# Mutating a nanobody against a Chloroflexota VWA domain-containing protein

The target was a VWA domain-containing protein from unclassified Chloroflexota, possibly a single domain of it.

Target sequence: MGHPSLGLPPADRTAGHPRAAARLRAERHRLAPLALEASVRLAPAFAARYSEVDMRRFLRDLDRHIEQLARALETDEDGFVTNYGEWLVPVYRRRGVPMRDFIVLLGGLRDAVLTVLPSEDVTVTRRLIERWAGRLKHHGRLPGDHQGNRIVRFFWKGAGFADDSVV

Starting nanobody, numbered sequentially along the chain: EVQLVESGGGLVQAGGSLRLSCAASGFISSFSIMYWYRQAPGKEREWVAAITNGGETYYADSVKGRFTISRDNSKNTVYLQMNSLKPEDTAVYYCNVLNIVSIDGLYKYWGQGTQVTVSS

In silico complex, binder last:
């Protein structure tokens, strides 16, 4: 059998991390509670600001975020998680959740997820989550009304970003 | 389902100490976090301290170095040792549990509170 890569275009270039994605999905029923607990450890006053109903919503949100993180890892497409995060900014703001609290949730997600990943996947996953949090810090620095970027929000709604496929 | 009962409040002079207890009955999961909050007259309830099931402790800046939270898991009891008390610490102190059982089971429980009064 010849070496198909020698004279041919490379095969499909999806160089993602499918084992990391599969591990996150296998552990998701435990990861969302663990991520919320880790969020509260990072910022104990966080839980003081939210009702039982709000905290239940965060738990379900983290479950959805884990699936989006798994999709990003599986495909190695840089834009999915950060664009999903940008789409969420006005959603969280309308719920009365400031970006500093969304960043706390991402910190808890990072800490929980890194407990289940093999060492070779840790660096890429940490970077991905921290890029997501970094974009939110920009939104959190805006004075006064933190309504989010209307131009970015318009582009992603019109571009069919994965919000329709996550249902 | 979970009931919380605070005790140990009272009147103390500034500089003095009190130890609060919060006894919990009912199921408390491994993901639970137990809190102390306080509410002074005319003010909003504020967080004071937290302890995880694993014993990690956290404090509001206003009480760091003066208050110590601890727990006895065998008795489902949380304690707040309050030293170097100030008149500003005067409040009703509440115990609270955030209990996370599963993806569908998250609950917050409150006690009825215990009064702490610090005279100048």
């Amino acid at each position: 059998m010849g070496h198909p890569s020698l004279g041919l275009p490379p095969a499909d270039r999806t160089a993602g991390h499918p084992r990391a994605a599969a591990r996150l999905r296998a552990e998701r029923h435990r990861l969302a509670p663990l991520a919320l607990e880790a969020s509260v450890r990072l910022a104990p006053a966080f839980a003081a600001r939210y009702s039982e109903v709000d905290m239940r919503r965060f738990l379900r949100d983290l479950d959805r975020h884990i699936e989006q993180l798994a999709r990003a890892l599986e495909t190695d497409e840089d834009g999915f998680v950060t664009n999903y995060g940008e789409w969420l900014v006005p959603v969280y703001r309308r719920r009365g959740v400031p970006m500093r609290d969304f960043i706390v949730l991402l910190g808890g997600l990072r800490d929980a997820v890194l407990t289940v990943l093999p060492s070779e996947d840790v660096t890429v996953t940490r970077r991905l989550i921290e890029r997501w949090a970094g974009r939110l810090k920009h939104h959190g620095r805006l004075p006064g009304d933190h309504q989010g970027n209307r131009i970015v929000r318009f582009f992603w709604k019109g571009a069919g970003f994965a919000d329709d496929s996550v249902v | 389902e979970v009931q919380l009962v605070e005790s140990g409040g009272g009147l103390v002079q500034a500089g003095g100490s009190l130890r609060l207890s919060c006894a919990a009955s009912g199921f408390i999961s491994s993901f639970s976090i137990m809190y102390w909050y306080r509410q002074a007259p005319g003010k909003e309830r504020e967080w004071v301290a937290a302890i995880t099931n694993g014993g990690e402790t956290y404090y509001a800046d206003s009480v760091k170095g003066r208050f110590t939270i601890s727990r006895d898991n065998s008795k489902n009891t949380v304690y707040l040792q309050m030293n170097s008390l100030k008149p500003e610490d005067t409040a009703v102190y509440y115990c609270n549990v955030l209990n996370i059982v599963s993806i569908d089971g998250l609950y917050k429980y409150w006690g009825q509170g215990t009064q702490v009064t610090v005279s100048s």

Every structure described here, and every gain, loss or lack of change in binding, was a computational estimate rather than a measurement.

## Design 1: D104→N and L106→V

Both mutations lay in the binder's CDR3. D104 formed a salt bridge with the target's R60, while L106 rested against target M55, R56 and L59 and hydrogen-bonded to R56 through its backbone.

The pair was predicted to destabilize the complex, so the starting nanobody remained the parent sequence. V106 kept the same partners, but N104 lost the salt bridge and only grazed L59. The missing charge was a plausible cause, although the shorter valine may also have fitted less snugly.

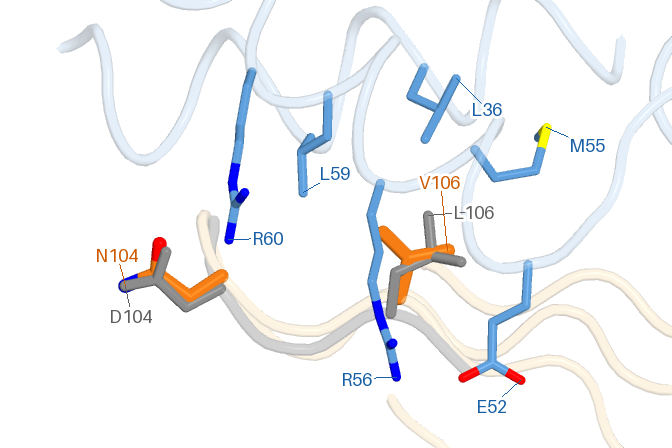
L106→V and D104→N near target M55, R56, L59 and R60, with old side chains in gray, new ones in orange and target residues in blue. In every panel, a dashed line is a polar contact in that particular model; the description keeps to bonds found in a majority of the models.

## Design 2: Y58→F and I103→L

In CDR2, Y58 lay against the target's R41 and P44. In CDR3, I103 contacted target L59 and D63.

The modelled interaction became much stronger, and this design became the parent sequence. Both new residues kept their predecessors' partners, so the contacts did not explain the gain. Dropping a hydroxyl and moving a branch point might have refined the fit, but neither mutation could be credited alone.

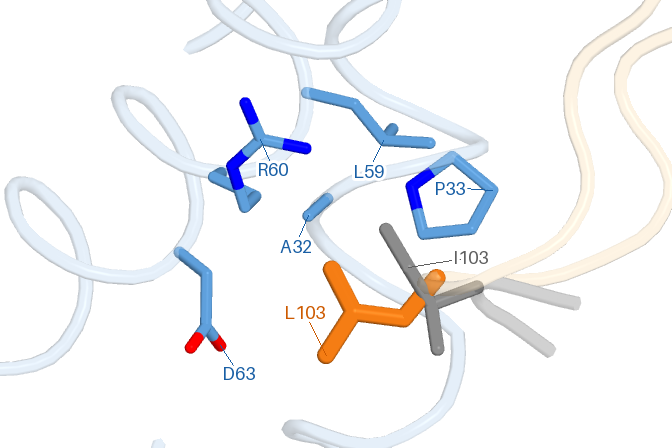
I103→L beside target P33, L59, R60 and D63.

## Design 3: Y35→N and K108→S

The CDR1 residue Y35 touched target P44 and A47 and hydrogen-bonded to the P44 backbone. K108, in CDR3, hydrogen-bonded to the backbone of target A47 and Y50, and held E52 through packing and its own backbone.

This design was expected to be a far weaker binder and was discarded. It could not be placed reliably on the target, leaving no new contacts to interpret. Serine was probably too short to replace lysine's reach to the backbone carbonyls, though the asparagine could also have done harm.

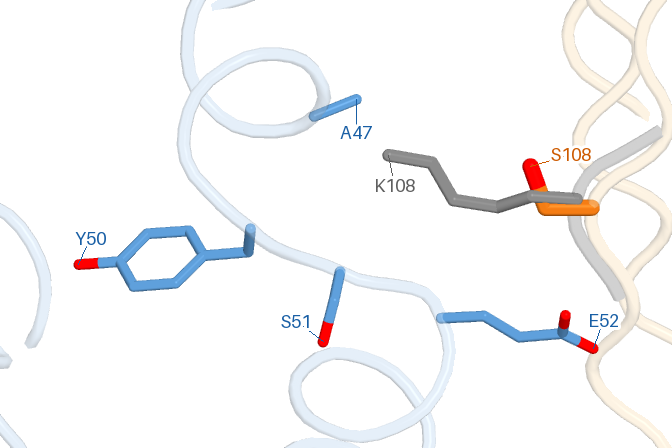
K108→S with target A47, Y50, S51 and E52.

## Design 4: I33→F

The binder's I33, in CDR1, contacted only V40 on the target.

Phenylalanine was predicted to stabilize the complex and was carried forward. Its ring spanned target E37, V40 and R41, and the binder's L98 now reached V40 too. The broader side chain probably covered more of this helix face, where the aliphatic stems of glutamate and arginine offered nonpolar surface.

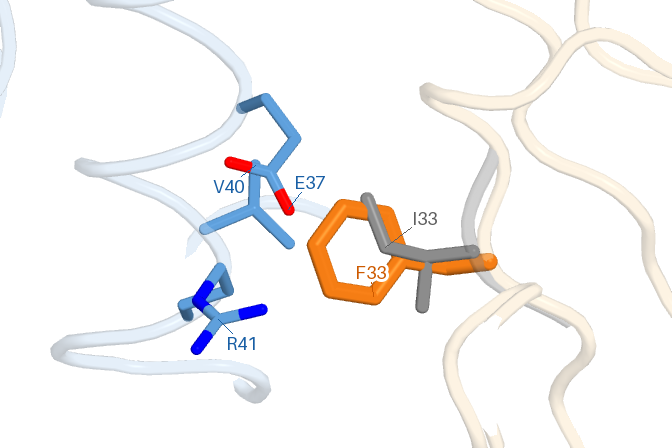
I33→F against target E37, V40 and R41.

## Design 5: L103→V

The binder's L103 lay against target L59 and D63.

With valine there, the modelled interaction was essentially unchanged, and the parent sequence was retained. V103 kept D63 but lost L59, suggesting that this position could accept a smaller hydrophobic residue.

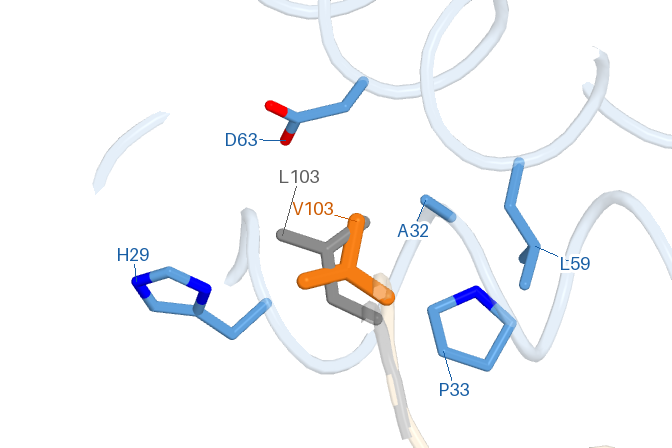
L103→V near target H29, P33, L59 and D63.

## Design 6: I100→M

In CDR3, I100 nestled against the target's P33, L36 and E37.

Methionine was expected to hurt binding badly and was not kept. M100 retained L36 and E37 but lost P33. Elsewhere the binder's Y107 settled against E52, while Y35 lost its packing with P44 and A47, and L103 left D63. Hydrophobicity alone evidently did not suffice: the compact, branched isoleucine may have seated the binder in a way that a long, flexible chain could not.

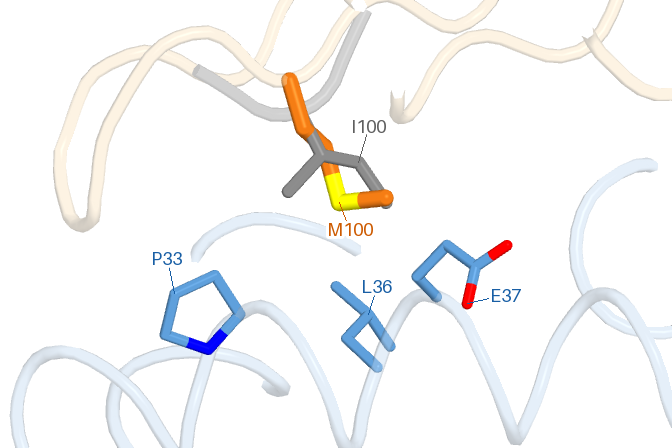
I100→M beside target P33, L36 and E37.

## Design 7: F31→L and Y107→H

F31, in CDR1, covered target P33, L34 and E37. Y107, in CDR3, only brushed target E52 and R56.

Together the mutations strengthened the modelled interaction, and both entered the parent sequence. L31 preserved the phenylalanine's contacts, while H107 made a hydrogen bond to R56. Turning a marginal contact into a defined polar one was an attractive explanation, but a better fit of leucine could also have contributed.

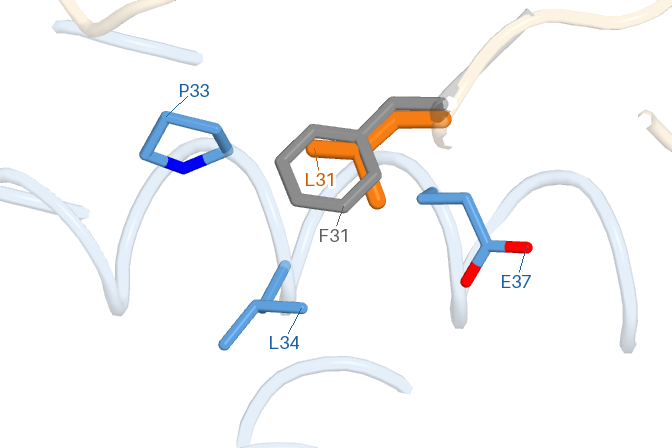
F31→L against target P33, L34 and E37.

## Design 8: L31→Q and L103→R

The binder's L31 sat on target P33, L34 and E37, and L103 now contacted target H29 as well as L59 and D63.

A large destabilization was predicted, and the parent sequence stood. Q31 found no stable partner, and R103 merely skimmed P33, L59 and D63, without forming a salt bridge. The binder's A50 gained target P44, but Y35 lost A47, F58 lost R41 and L98 lost M55. Making both hydrophobic contacts polar probably loosened the wider interface, though their shares could not be separated.

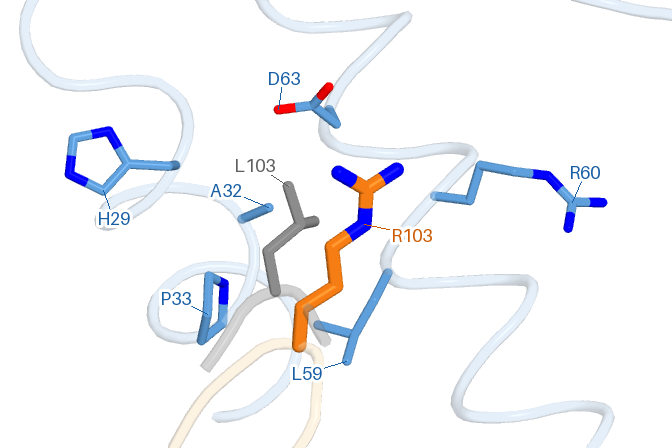
L103→R among target H29, P33, L59, R60 and D63.

## Design 9: F33→I and L103→I

The binder's F33 spanned target E37, V40 and R41, and L103 touched target H29, L59 and D63.

Restoring both original isoleucines was expected neither to help nor to hurt, and the parent sequence was kept. I103 held the same partners. I33 retained E37 and V40 but lost R41, and the binder's L98 lost V40. Given design 4, the ring's advantage apparently depended on the surrounding sequence.

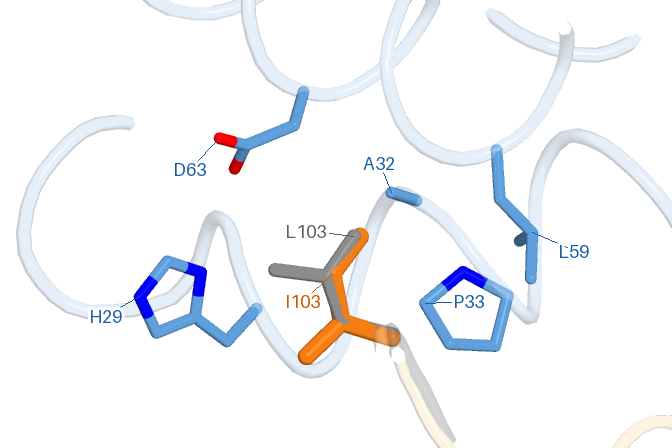
L103→I with target H29, P33, L59 and D63.

## Design 10: Y35→G and S102→D

The binder's Y35 contacted target P44 and A47 and hydrogen-bonded to the P44 backbone. S102, in CDR3, barely reached target P33 and L59.

The predicted stability hardly moved, and neither mutation was adopted. G35 made no lasting contact, and D102 remained as peripheral as the serine. The tyrosine thus seemed dispensable despite its contacts. That shifted suspicion for design 3 toward K108→S, without clearing asparagine at 35.

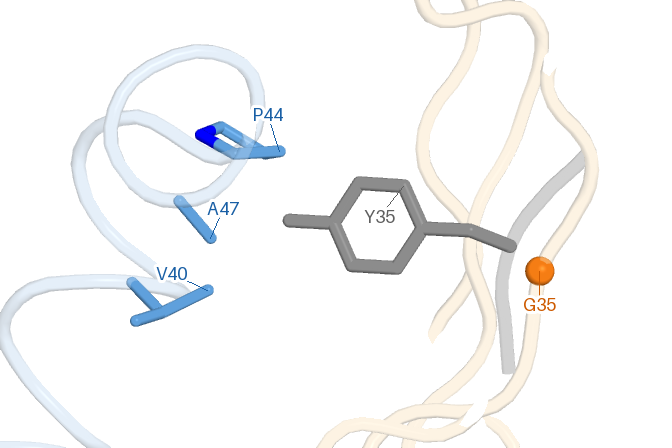
Y35→G near target V40, P44 and A47.

## Design 11: E56→K

In CDR2, E56 lay along the target's R41 and formed a salt bridge with it.

Reversing the charge left the modelled interaction about as strong as before, and glutamate stayed. K56 had no persistent target contact. The salt bridge probably contributed little, as is common for exposed ion pairs, and lysine could presumably turn toward solvent.

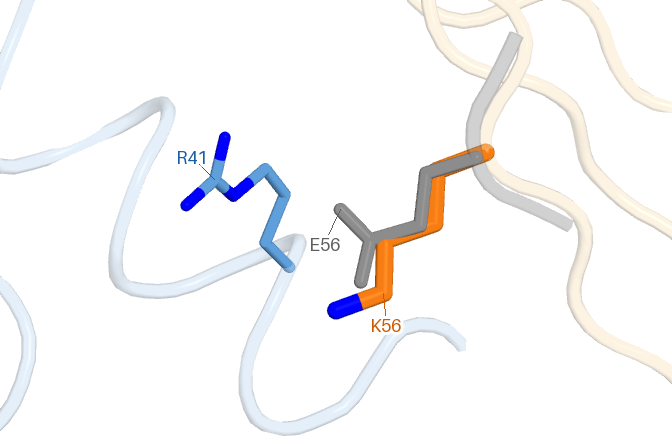
E56→K beside target R41.

## Design 12: F58→Y and S102→A

The binder's F58 rested on target R41 and P44, while S102 lay at the fringe of target P33 and L59.

This design was expected to bind about as well as the parent sequence, which was retained. Y58 kept P44 but lost R41, and A102 stayed marginal. Either aromatic ring appeared adequate at 58 in this background.

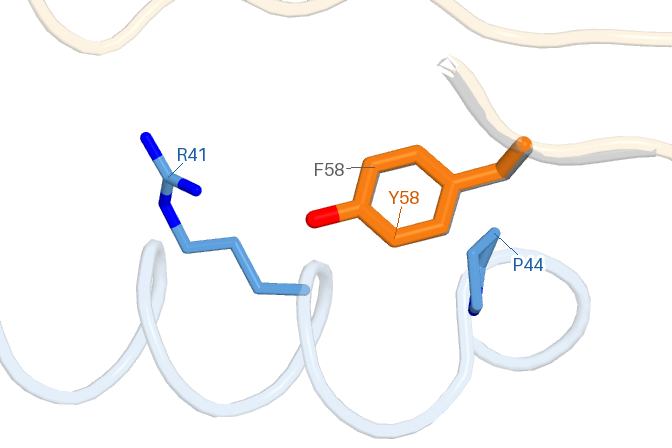
F58→Y with target R41 and P44.

## Design 13: I100→T and L103→D

Within CDR3, I100 contacted target P33, L36 and E37, and L103 contacted target H29, L59 and D63.

The modelled interaction weakened sharply, and the pair was dropped. T100 only grazed P33 and L59, and D103 had no stable contact. Threonine kept isoleucine's branching but offered less nonpolar surface, while aspartate may have been repelled by the target's D63. Either could have caused the loss.

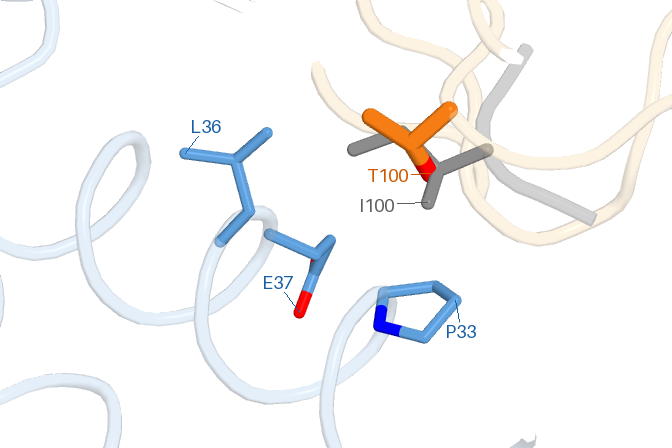
I100→T near target P33, L36 and E37.

## Design 14: L31→V and L106→Y

The binder's L31 covered target P33, L34 and E37. L106 lay against target M55, R56 and L59, with its backbone bonded to R56.

These mutations were predicted to destabilize the complex severely and were not carried forward. V31 reached only E37. Y106 kept M55 and the backbone hydrogen bond, but packed against L36 and E52 instead of R56 and L59. The binder's L98 also lost V40 and M55, and Y35 lost A47. Valine may have been too short for its patch, tyrosine too bulky for its site, or both.

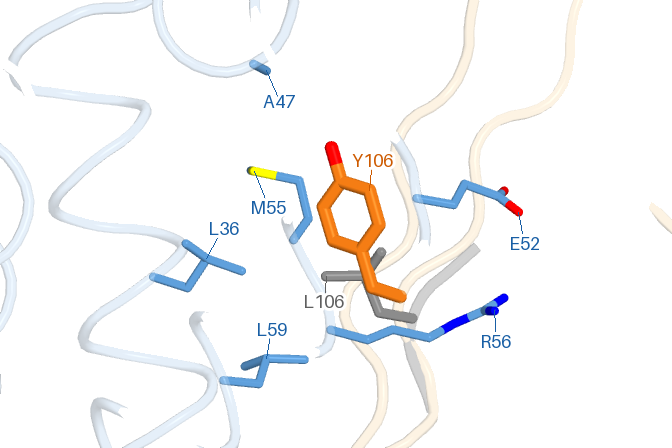
L106→Y among target L36, E52, M55, R56 and L59.

## Design 15: L103→I

The binder's L103, touching target H29, L59 and D63, was this time changed to isoleucine alone.

No appreciable change in stability was predicted, and leucine stayed. I103 kept the same partners, again suggesting tolerance for branched aliphatic residues. Since restoring Y58 in design 12 had also made little difference, the large gain of design 2 could not be traced to either of its mutations.

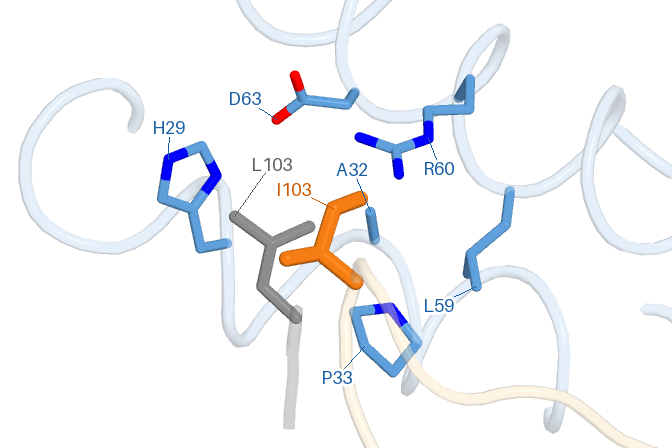
L103→I beside target H29, P33, L59 and D63.

## Design 16: F33→L and S102→T

The binder's F33 lay across target E37, V40 and R41, while S102 scarcely touched target P33 and L59.

The result was expected to be a much weaker binder, and the parent sequence held. No trustworthy binding arrangement emerged, so contacts could not explain the loss. Isoleucine had been tolerated at 33, as had aspartate and alanine at 102. Leucine's shape or threonine's branching in the loop might have been responsible.

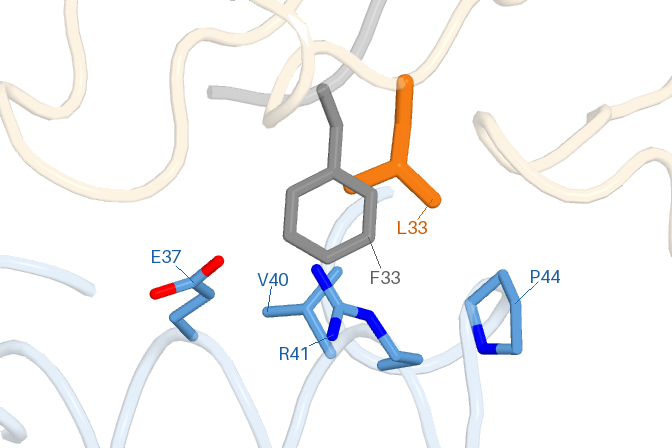
F33→L with target E37, V40, R41 and P44.

## Design 17: F33→E

The binder's F33, with its ring on target E37, V40 and R41, was replaced by glutamate.

This mutation was expected to hurt greatly and was rejected. The nanobody adopted a different pose, with E33 forming salt bridges to the target's R49 and R100, close to the like-charged target D101. A carboxylate was probably unwelcome over V40 and beside E37, and the new ion pairs did not appear to compensate.

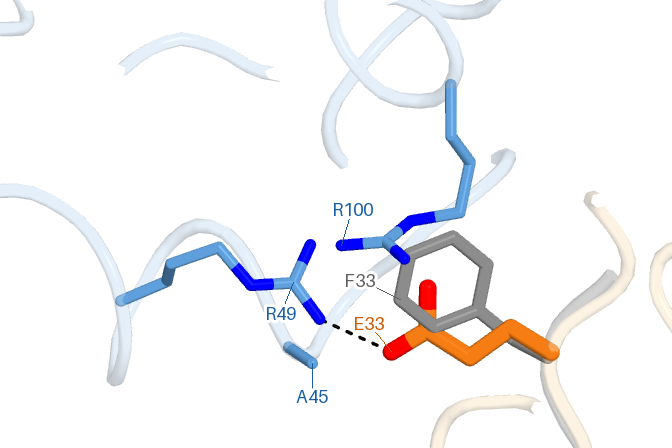
F33→E with target A45, R49 and R100, the old binder laid onto the new pose.

## The final design

Design 7 was the best overall. It carried F31→L, I33→F, Y58→F, I103→L and Y107→H, had a confidently modelled interface, and was predicted to bind far more strongly than the starting nanobody.

Final sequence: EVQLVESGGGLVQAGGSLRLSCAASGFISSLSFMYWYRQAPGKEREWVAAITNGGETFYADSVKGRFTISRDNSKNTVYLQMNSLKPEDTAVYYCNVLNIVSLDGLHKYWGQGTQVTVSS

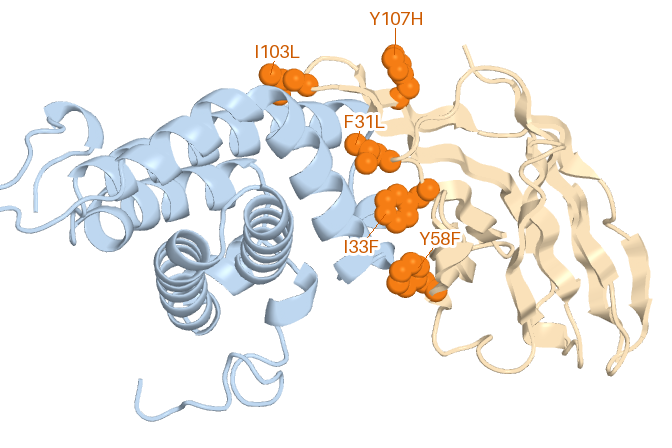
The final complex, with the target in pale blue, the binder in pale orange and side chains that differ from the start as orange spheres.

## What the predictions favored

The predictions favored well-fitted nonpolar side chains across a mostly helical target surface. The clearest preferences were isoleucine at binder position 100, against target P33, L36 and E37, and phenylalanine at 33, over target V40, where isoleucine was sometimes comparable. Leucine suited binder positions 31, on target P33 and L34, and 106, on target M55 and L59. Position 103 accepted leucine, isoleucine or valine, and 58 either phenylalanine or tyrosine.

Among the binder's polar residues, K108 at the target backbone of A47 and Y50, and H107 at target R56, seemed worth keeping, though neither was tested alone. Y35, E56 and S102 looked less important.

The mutations most clearly disfavored were methionine at 100 and glutamate at 33. Paired mutations also argued against polar or charged residues at 31, 100 and 103, valine at 31, resizing L106, and combining L33 with T102.